# Fitting a nanobody to the cystatin cpi-1

This site on cpi-1, a cystatin from Brugia malayi, poses a mixed chemical problem. Exposed hydrophobic side chains on its loops and strands lie beside a helix rich in charged residues, so a binder has to cover the greasy surface without burying charges unpaired. All structures and binding effects described here were computed, not measured.

Target sequence: REIRLSRATYNEDDEEIQEVAEKAMEQVNDQTRYRNLYKLVRVISAQTQVVAGIKYYLTILAAPTTCRKGAVGMNPMKCTIDSSKPTKQFKIEVWSAPWQNTFKVTLT

Starting nanobody: EVQLVESGGGLVQPGGSLRLSCAASGFLVGKKYMGWFRQAPGQEREFVALIRRGESLADYSDSARGRFTISRDNAKNTVYLQMNSLKPEDTGVYFCAAIVPGRINGGGSRVYWGQGTQVTVSS

Co-folded model of the target and the binder:
């Protein structure tokens, strides 16, 4: 059964939005086939929805780093953006229900 | 320092009404996602209602929709659950919850729970 849903628009610099986008990058990297890890540059737009949890609709800008995916002993603090490569936009949906340990990212 | 204190539970007949209150301290209820959850004996805690930070938009479980209303009073820093048309299956301990996004270095959301208030619906 479909319920009436409404979305709230948030400032891209919002602390909640930034933290969710940063956390989502793990799954963005897992779901893409680039050889290097991508790192969040900024959130371009953000909407949220309350639907038995919090659903985020994000457009993010991310950049490749010099760190290769799957490298053993990777120190996230050592991953710097590779400015020789282009940034990429991703449209993602994130469903978060922390009371049941749910955090699911879908590339759209 | 974050505290949530529920009140307003009690014994009520089927078809009756109760209003639960959740007094918060250590944060502003208007700045967080606030929710109500319930737990019947021998069952897992289940989602009942959630209200969005900032705006008073809310969502409900299927069992609560049409009968329960979540609201908040920012001046009193309190969240409410108005429960109408109560049924025996609504019996349980009702918990207030605050969903607080985690810090950037941790990345995760955090849930703070109250201690609960008992609601018993029985003829």
């Amino acid at each position: 059964r479909e319920i009436r849903l409404s979305r709230a628009t948030y400032n891209e610099d919002d602390e909640e939005i930034q933290e969710v986008a940063e956390k989502a990058m793990e799954q963005v990297n897992d779901q893409t086939r680039y050889r290097n890890l991508y790192k969040l540059v900024r959130v371009i737009s953000a909407q949220t929805q309350v639907v038995a949890g919090i659903k985020y609709y994000l457009t993010i800008l991310a950049a490749p780093t010099t760190c290769r995916k799957g490298a053993v002993g990777m120190n996230p603090m050592k991953c710097t953006i590779d400015s020789s490569k282009p940034t990429k936009q991703f449209k993602i949906e994130v469903w978060s229900a922390p009371w049941q340990n749910t955090f699911k990212v879908t590339l759209t | 320092e974050v505290q949530l204190v529920e009140s307003g539970g009690g014994l009520v007949q089927p078809g009756g009404s109760l209003r639960l209150s959740c007094a918060a301290s250590g944060f502003l209820v208007g700045k967080k996602y606030m929710g109500w959850f319930r737990q019947a004996p021998g069952q897992e805690r289940e989602f009942v209602a959630l209200i969005r930070r900032g705006e008073s938009l809310a969502d409900y479980s299927d069992s609560a929709r049409g009968r329960f209303t979540i609201s908040r009073d920012n001046a009193k820093n309190t969240v409410y659950l108005q429960m109408n048309s109560l049924k025996p299956e609504d019996t349980g301990v009702y918990f207030c919850a605050a969903i607080v996004p985690g810090r950037i270095n941790g990345g995760g959301s955090r849930v703070y729970w109250g201690q609960g208030t008992q609601v018993t619906v029985s003829s």

Numbering is sequential along each chain and follows no antibody scheme. At the outset, the nanobody's Phe37, Ile99, Val111 and Trp113 gathered around target Pro98 and Trp99. Its Tyr33, Phe47, Leu50 and Asp59 covered the target stretch from Val50 to Ile54, and its Arg53 paired with target Asp14 and Glu16. Each variant was made from the current lead, the best nanobody up to that point.

## V100R/I104P

Neither Val100 nor Ile104, both in CDR3, had a steady contact with the target. Applied to this binder, the pair was predicted to be neutral, and the starting design remained the lead. Arg100 formed salt bridges with target Glu15 and Glu19, while Pro104 grazed target Lys23. Exposed ion pairs may barely repay the cost of shedding water.

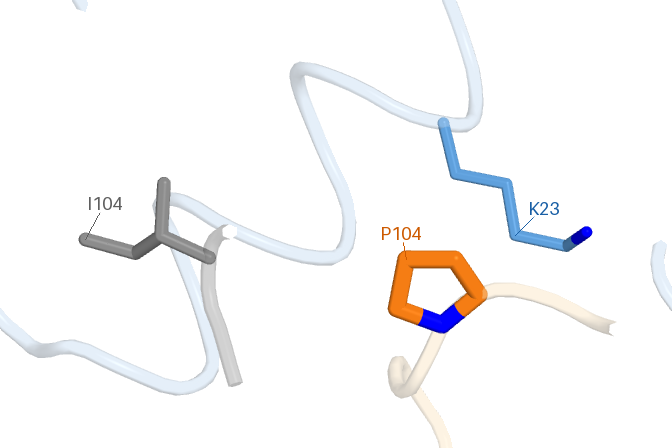
I104P near target Lys23, with the old binder laid onto the new pose, the old side chain gray, the new one orange and the target residue blue. The close-ups each come from a single predicted structure, whose polar contacts are dashed; the discussion ignores those that don't recur across predictions.

## R52S/V100R

Arg52 in CDR2 hydrogen-bonded to the backbone of target Ser6 and lay against target Ala8 and Val50; Val100 had no steady partner. The binder bearing both substitutions was predicted to engage the target more tightly, and it became the current lead.

Ser52 only brushed target Val50, and Arg100 made no lasting contact. Elsewhere, binder Leu50, Arg53 and Pro101 gained packing against target Ile54, Glu16 and Tyr56, respectively. Removing a bulky arginine may have let its neighbours settle, but neither substitution was tested alone.

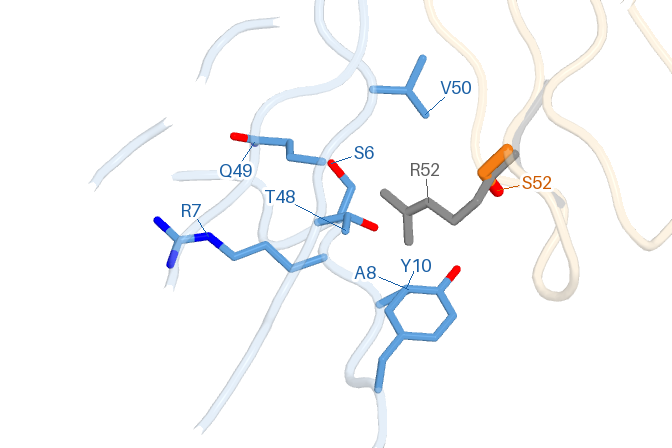
R52S with target Ser6, Ala8 and Val50 among the surrounding residues.

## E55G/P101I/G102A

Binder Pro101 rested on target Glu16, Ile54 and Tyr56, its backbone hydrogen-bonded to target Ser96. Glu55 skimmed target Ala8, and Gly102 the target helix. The computed verdict was detrimental, and the variant was dropped. Ile101 kept only the Glu16 contact, Gly55 had none, and Ala102 reached target Lys23. A poorer fit at position 101 is plausible, though the three effects could not be separated.

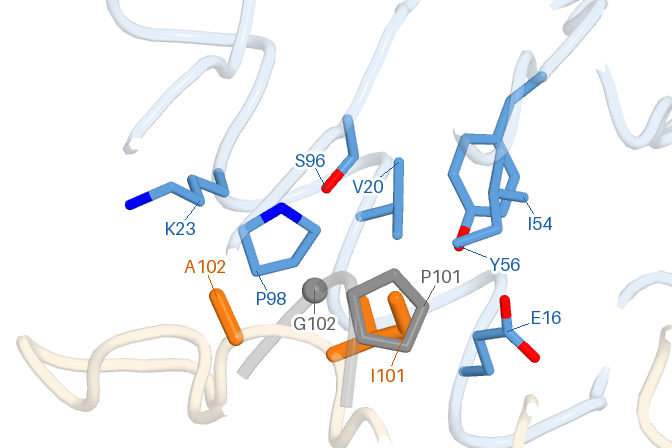
P101I and G102A beside target Glu16, Lys23, Ile54, Tyr56 and Ser96.

## R53K/G102E

Binder Arg53 lay on target Tyr10 and paired with target Asp14 and Glu16, while Gly102 barely reached the helix. This variant was predicted to bind about as well as the current lead and was not kept. Lys53 preserved both salt bridges, and Glu102 paired with target Lys23 and touched target Phe103. Binder Leu50 and Pro101 lost some hydrophobic packing, which may have offset the new ion pair.

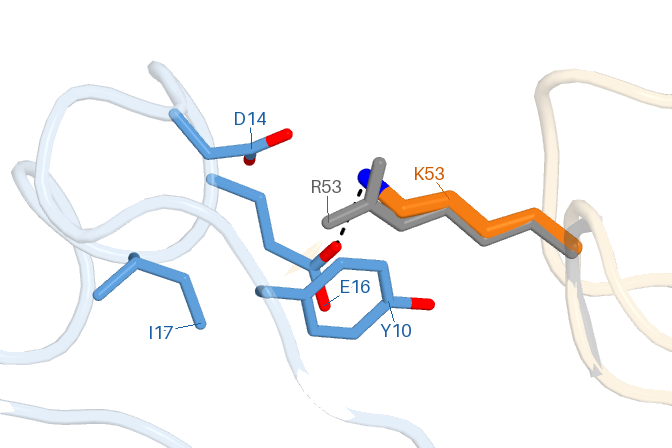
R53K among target Tyr10, Asp14, Glu16 and Ile17.

## R110K/V111F

In CDR3, Arg110 had no steady partner, and Val111 sat against target Pro98 and Trp99. The binder bearing this pair was modelled as binding less tightly, so the lead stood. Lys110 touched target Pro98 and hydrogen-bonded to target Asn101, and Phe111 kept the valine's partners. However, binder Tyr33 lost its hydrogen bond to target Glu16, and Pro101 its packing there. The larger ring may have shifted the interface, though the lysine could share the blame.

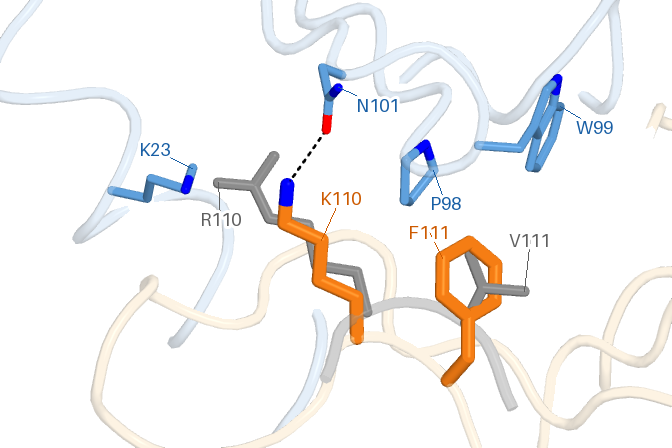
R110K and V111F near target Pro98, Trp99 and Asn101.

## A58Y/R100Q

Binder Ala58 grazed target Val50, and Arg100 held no steady contact. The substitutions were predicted to be inconsequential and were left behind. Tyr58 reached target Ile3, while Gln100 remained unengaged. Binder Leu50 traded target Ile54 for Trp99, suggesting that packing was redistributed without being improved.

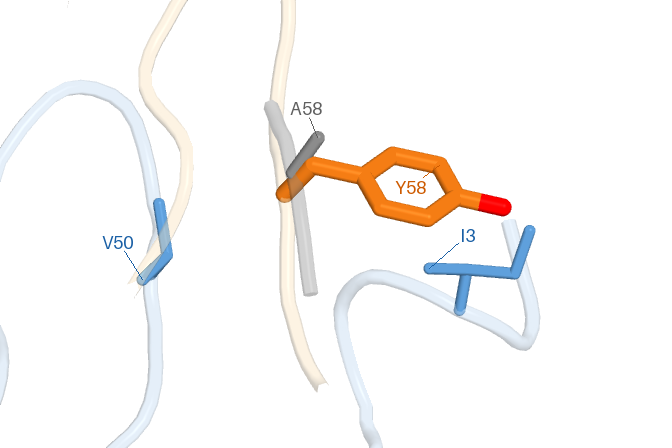
A58Y with target Ile3 and Val50.

## R53P/R103G

Both binder arginines made salt bridges, Arg53 with target Asp14 and Glu16, and Arg103 with target Glu19. Replacing them was predicted to be neutral, and the lead was unchanged. All those bridges disappeared, leaving only glancing contacts. Meanwhile, binder Tyr33 gained a hydrogen bond to target Tyr10, and Phe47 and Leu50 met target Trp99, which may have compensated.

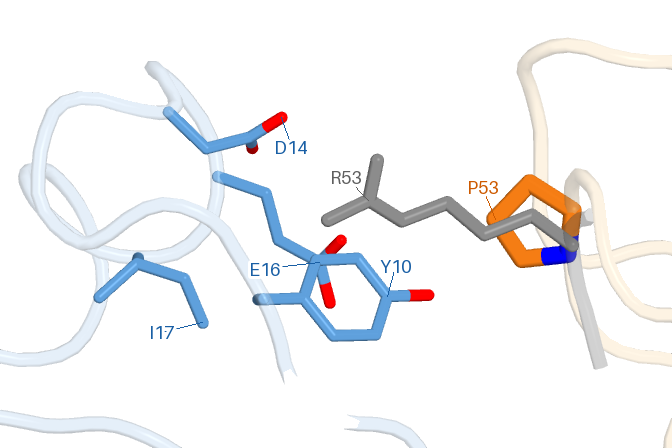
R53P facing target Tyr10, Asp14 and Glu16.

## P101V

Binder Pro101 contacted target Glu16, Ile54, Tyr56 and Ser96. With valine there, the binder was predicted to hold slightly more tightly, and it became the current lead. Val101 packed against target Val20 and Tyr56, and binder Ile104 came to rest on target Glu19 and Glu22. A compact branched side chain probably suited this hydrophobic patch, and releasing the proline ring may have let the loop adjust.

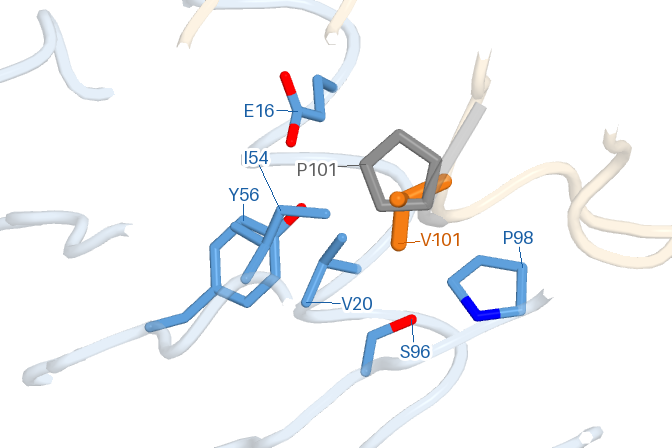
P101V amid target Glu16, Val20, Ile54, Tyr56 and Ser96.

## V111M

Binder Val111 lay against target Pro98 and Trp99. The computed verdict on methionine was slightly detrimental, so valine stayed. Met111 kept both partners, but binder Ile104 left the helix and Arg100 lost a salt bridge it had by then formed with target Glu19. As with phenylalanine, extra bulk here may have disturbed contacts farther along the loop.

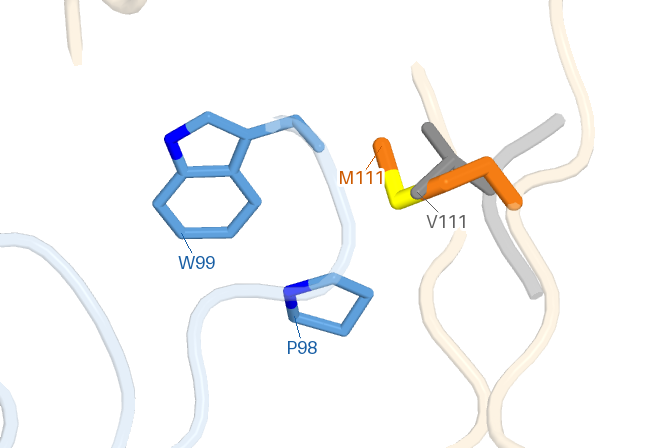
V111M against target Pro98 and Trp99.

## G54R

Gly54 in CDR2 had no steady contact with the target. Arginine there was predicted to be neutral and was not adopted. It hydrogen-bonded to the backbone of target Thr9 and lay on target Tyr10, perhaps gaining only enough to pay for ordering a long, flexible side chain.

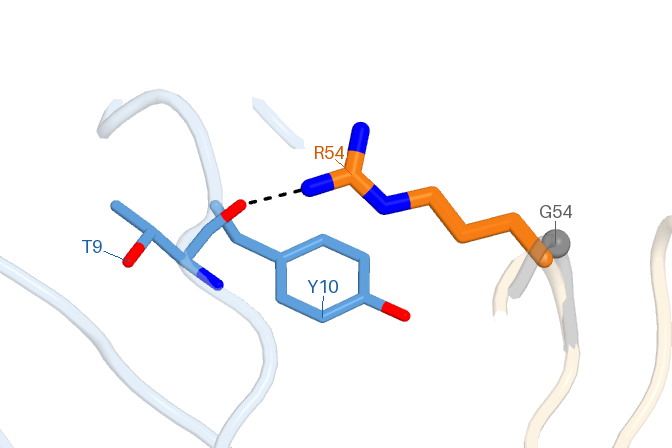
G54R beside target Thr9 and Tyr10.

## G54R/N105G

Binder Gly54 was unengaged, and Asn105 only brushed target Met77. The binder bearing both substitutions was expected to bind about as tightly as the current lead, which stayed in place. Arg54 again found target Tyr10, while Gly105 had no steady partner. Neither position appeared to bear much load.

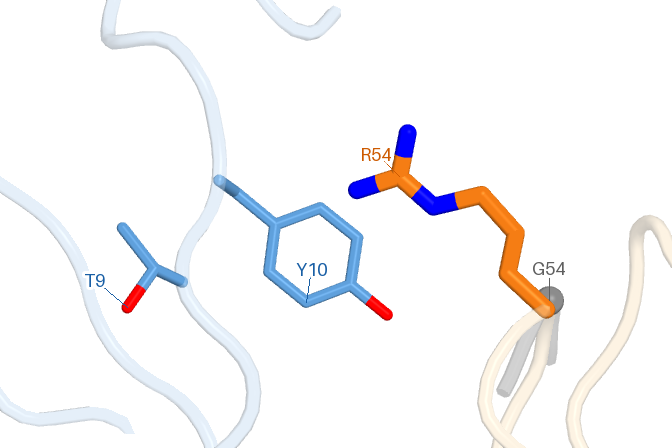
G54R in the double variant, with target Thr9 and Tyr10.

## G54R/R103G/S109P

Binder Gly54 had no partner, Arg103 now only grazed target Glu19, and Ser109 rested on target Pro98. The predicted effect was detrimental, and the variant was discarded. Arg54 met target Thr9 and Tyr10, the Gly103 backbone hydrogen-bonded to target Glu19, and Pro109 stayed on target Pro98. These contacts did not explain the loss.

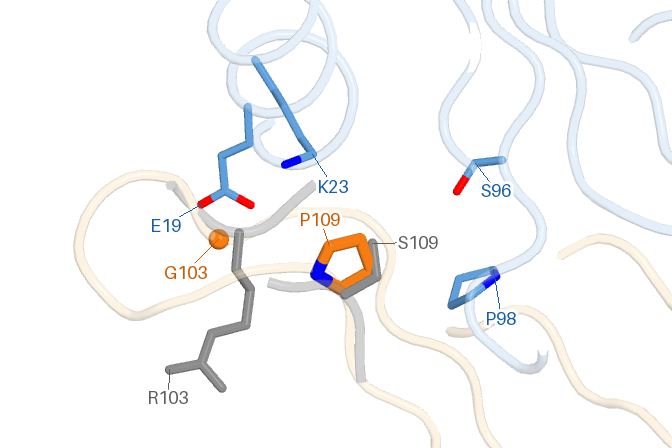
R103G and S109P with target Glu19, Lys23, Ser96 and Pro98.

## S109P

Binder Ser109, which touched target Pro98, was changed on its own. Proline was predicted to be neutral and was not retained. Pro109 had no steady contact. Binder Val101 left target Tyr56 and Arg100 lost its salt bridge, while binder Asp62 gained one with target Arg1, so the shifts may have cancelled. Proline alone thus did not reproduce the preceding loss.

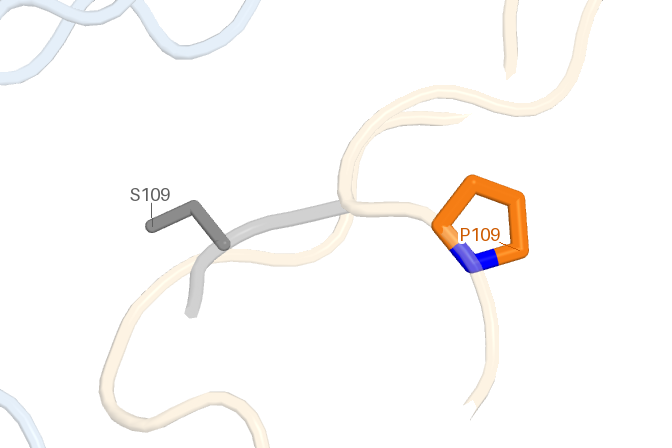
S109P, with the old binder laid onto the new pose and no target residue near enough to draw.

## G102A/R103G/R110I

Binder Gly102 skimmed target Glu19 and Val20, Arg103 skimmed the same glutamate, and Arg110 had no steady partner. This variant was predicted to engage the target slightly more tightly and became the current lead.

Ala102 packed against target Glu19, Val20 and Lys23, and binder Val101 gained target Phe103, although Ile104 lost its packing on the helix. Gly103 made only a glancing contact and Ile110 none. The added methyl group may have filled a small gap, but it was not tested alone and had also appeared in the unfavourable variant containing P101I.

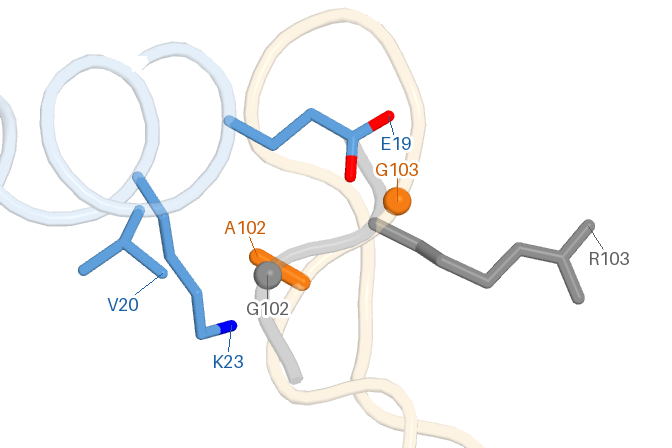
G102A and R103G along target Glu19, Val20 and Lys23.

## N105G/G108E

Binder Asn105 lightly touched target Glu22, as Gly108 did target Lys23. The computed verdict was slightly beneficial, and the pair was carried forward in the current lead. Glu108 formed a salt bridge with target Lys23, while Gly105 remained marginal. That ion pair is a plausible cause, although it was not isolated, and reaching the same lysine from position 102 had brought no net gain.

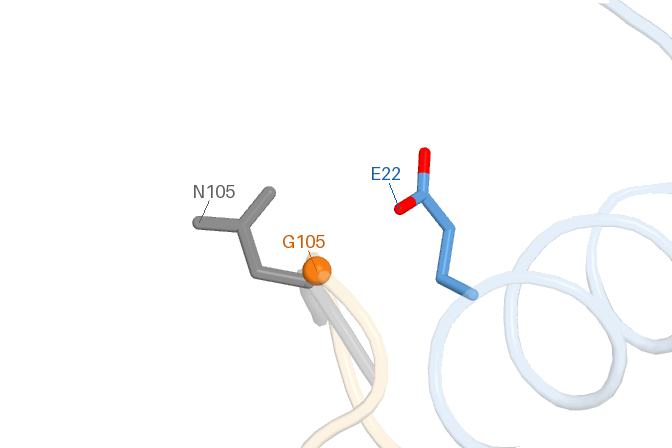
N105G next to target Glu22.

## I104P/S109P

Binder Ile104 now barely reached target Glu19, and Ser109 lay on target Pro98. Applied to this lead, the two prolines were predicted to be neutral and were not kept. Pro104 grazed target Glu19 and Glu22, and Pro109 preserved the serine's contact. The loop apparently tolerated stiffening without profiting from it.

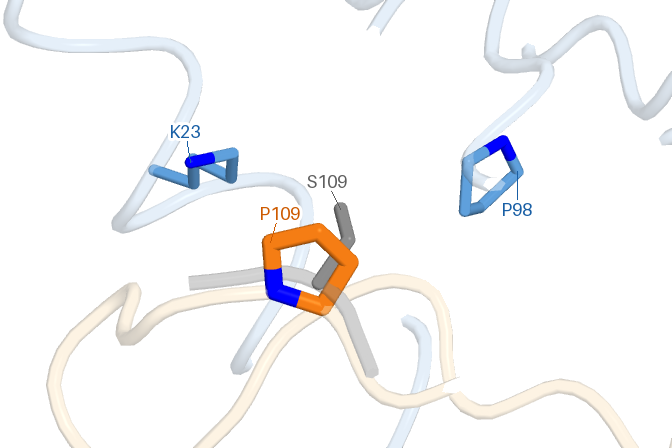
S109P with target Lys23 and Pro98.

## R53P/I104P/S109P

Binder Arg53 held target Tyr10, Asp14 and Glu16, while Ile104 brushed target Glu19 and Ser109 touched target Pro98. The binder bearing three prolines was predicted to bind less tightly, and the lead stood.

Pro53 kept the packing and backbone hydrogen bond with target Tyr10 but lost both salt bridges. The other prolines made the same contacts as in the preceding neutral variant, which points to R53P in this setting. Lost charge pairing is a likely reason, but its cost seems to depend on context: the neutral R53P/R103G variant had gained contacts that may have made up for it.

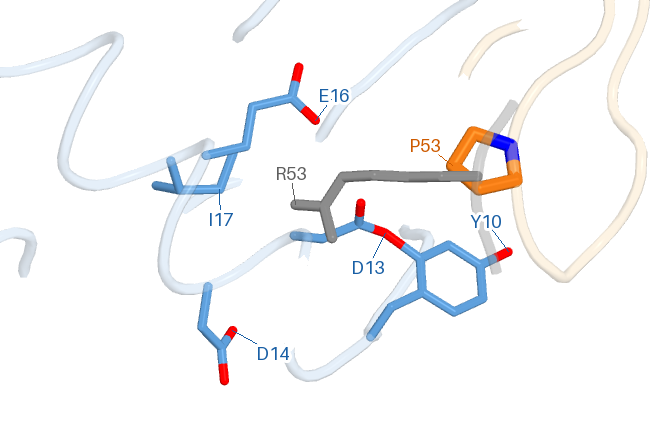
R53P near target Tyr10, Asp13, Asp14 and Glu16.

## R52S/V100R/P101V/G102A/R103G/N105G/G108E/R110I

The best design overall carried these eight substitutions. It was predicted to bind far better than the starting nanobody, with moderate confidence in the modelled interface.

Final nanobody: EVQLVESGGGLVQPGGSLRLSCAASGFLVGKKYMGWFRQAPGQEREFVALISRGESLADYSDSARGRFTISRDNAKNTVYLQMNSLKPEDTGVYFCAAIRVAGIGGGESIVYWGQGTQVTVSS

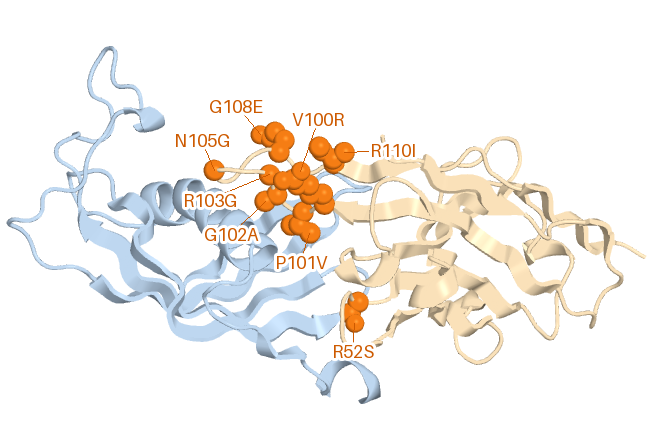
The whole final complex, with the target pale blue, the binder pale orange and the side chains that differ from the start as orange spheres.

## What this target wants from a binder

The predictions favoured a hydrophobic centre, with binder Phe37, Ile99, Val111 and Trp113 around target Pro98 and Trp99, and binder Tyr33, Phe47 and Leu50 over target Val50 to Ile54. Of these, only Val111 was varied, so the case for the others rests on their contacts. Beside target Val20, the preference was for compact nonpolar side chains: valine at binder position 101 and, less certainly, alanine at 102. A small residue at 52 accompanied the clearest single step forward.

Around that centre, the favoured design matched charges. It placed a positive side chain at 53 for target Asp14 and Glu16, Asp59 against target Arg1 and Arg4, and Glu108 against target Lys23. Its Arg100 paired with target Glu19, though that arginine had earlier appeared replaceable.

The predictions argued against bulkier residues at binder position 111, and suggested caution with proline at 53 and isoleucine at 101, both seen only in combinations. They gave little reward for simply adding peripheral contacts, as at 54 or 58, so a new contact is best judged together with whatever shifts elsewhere in the interface.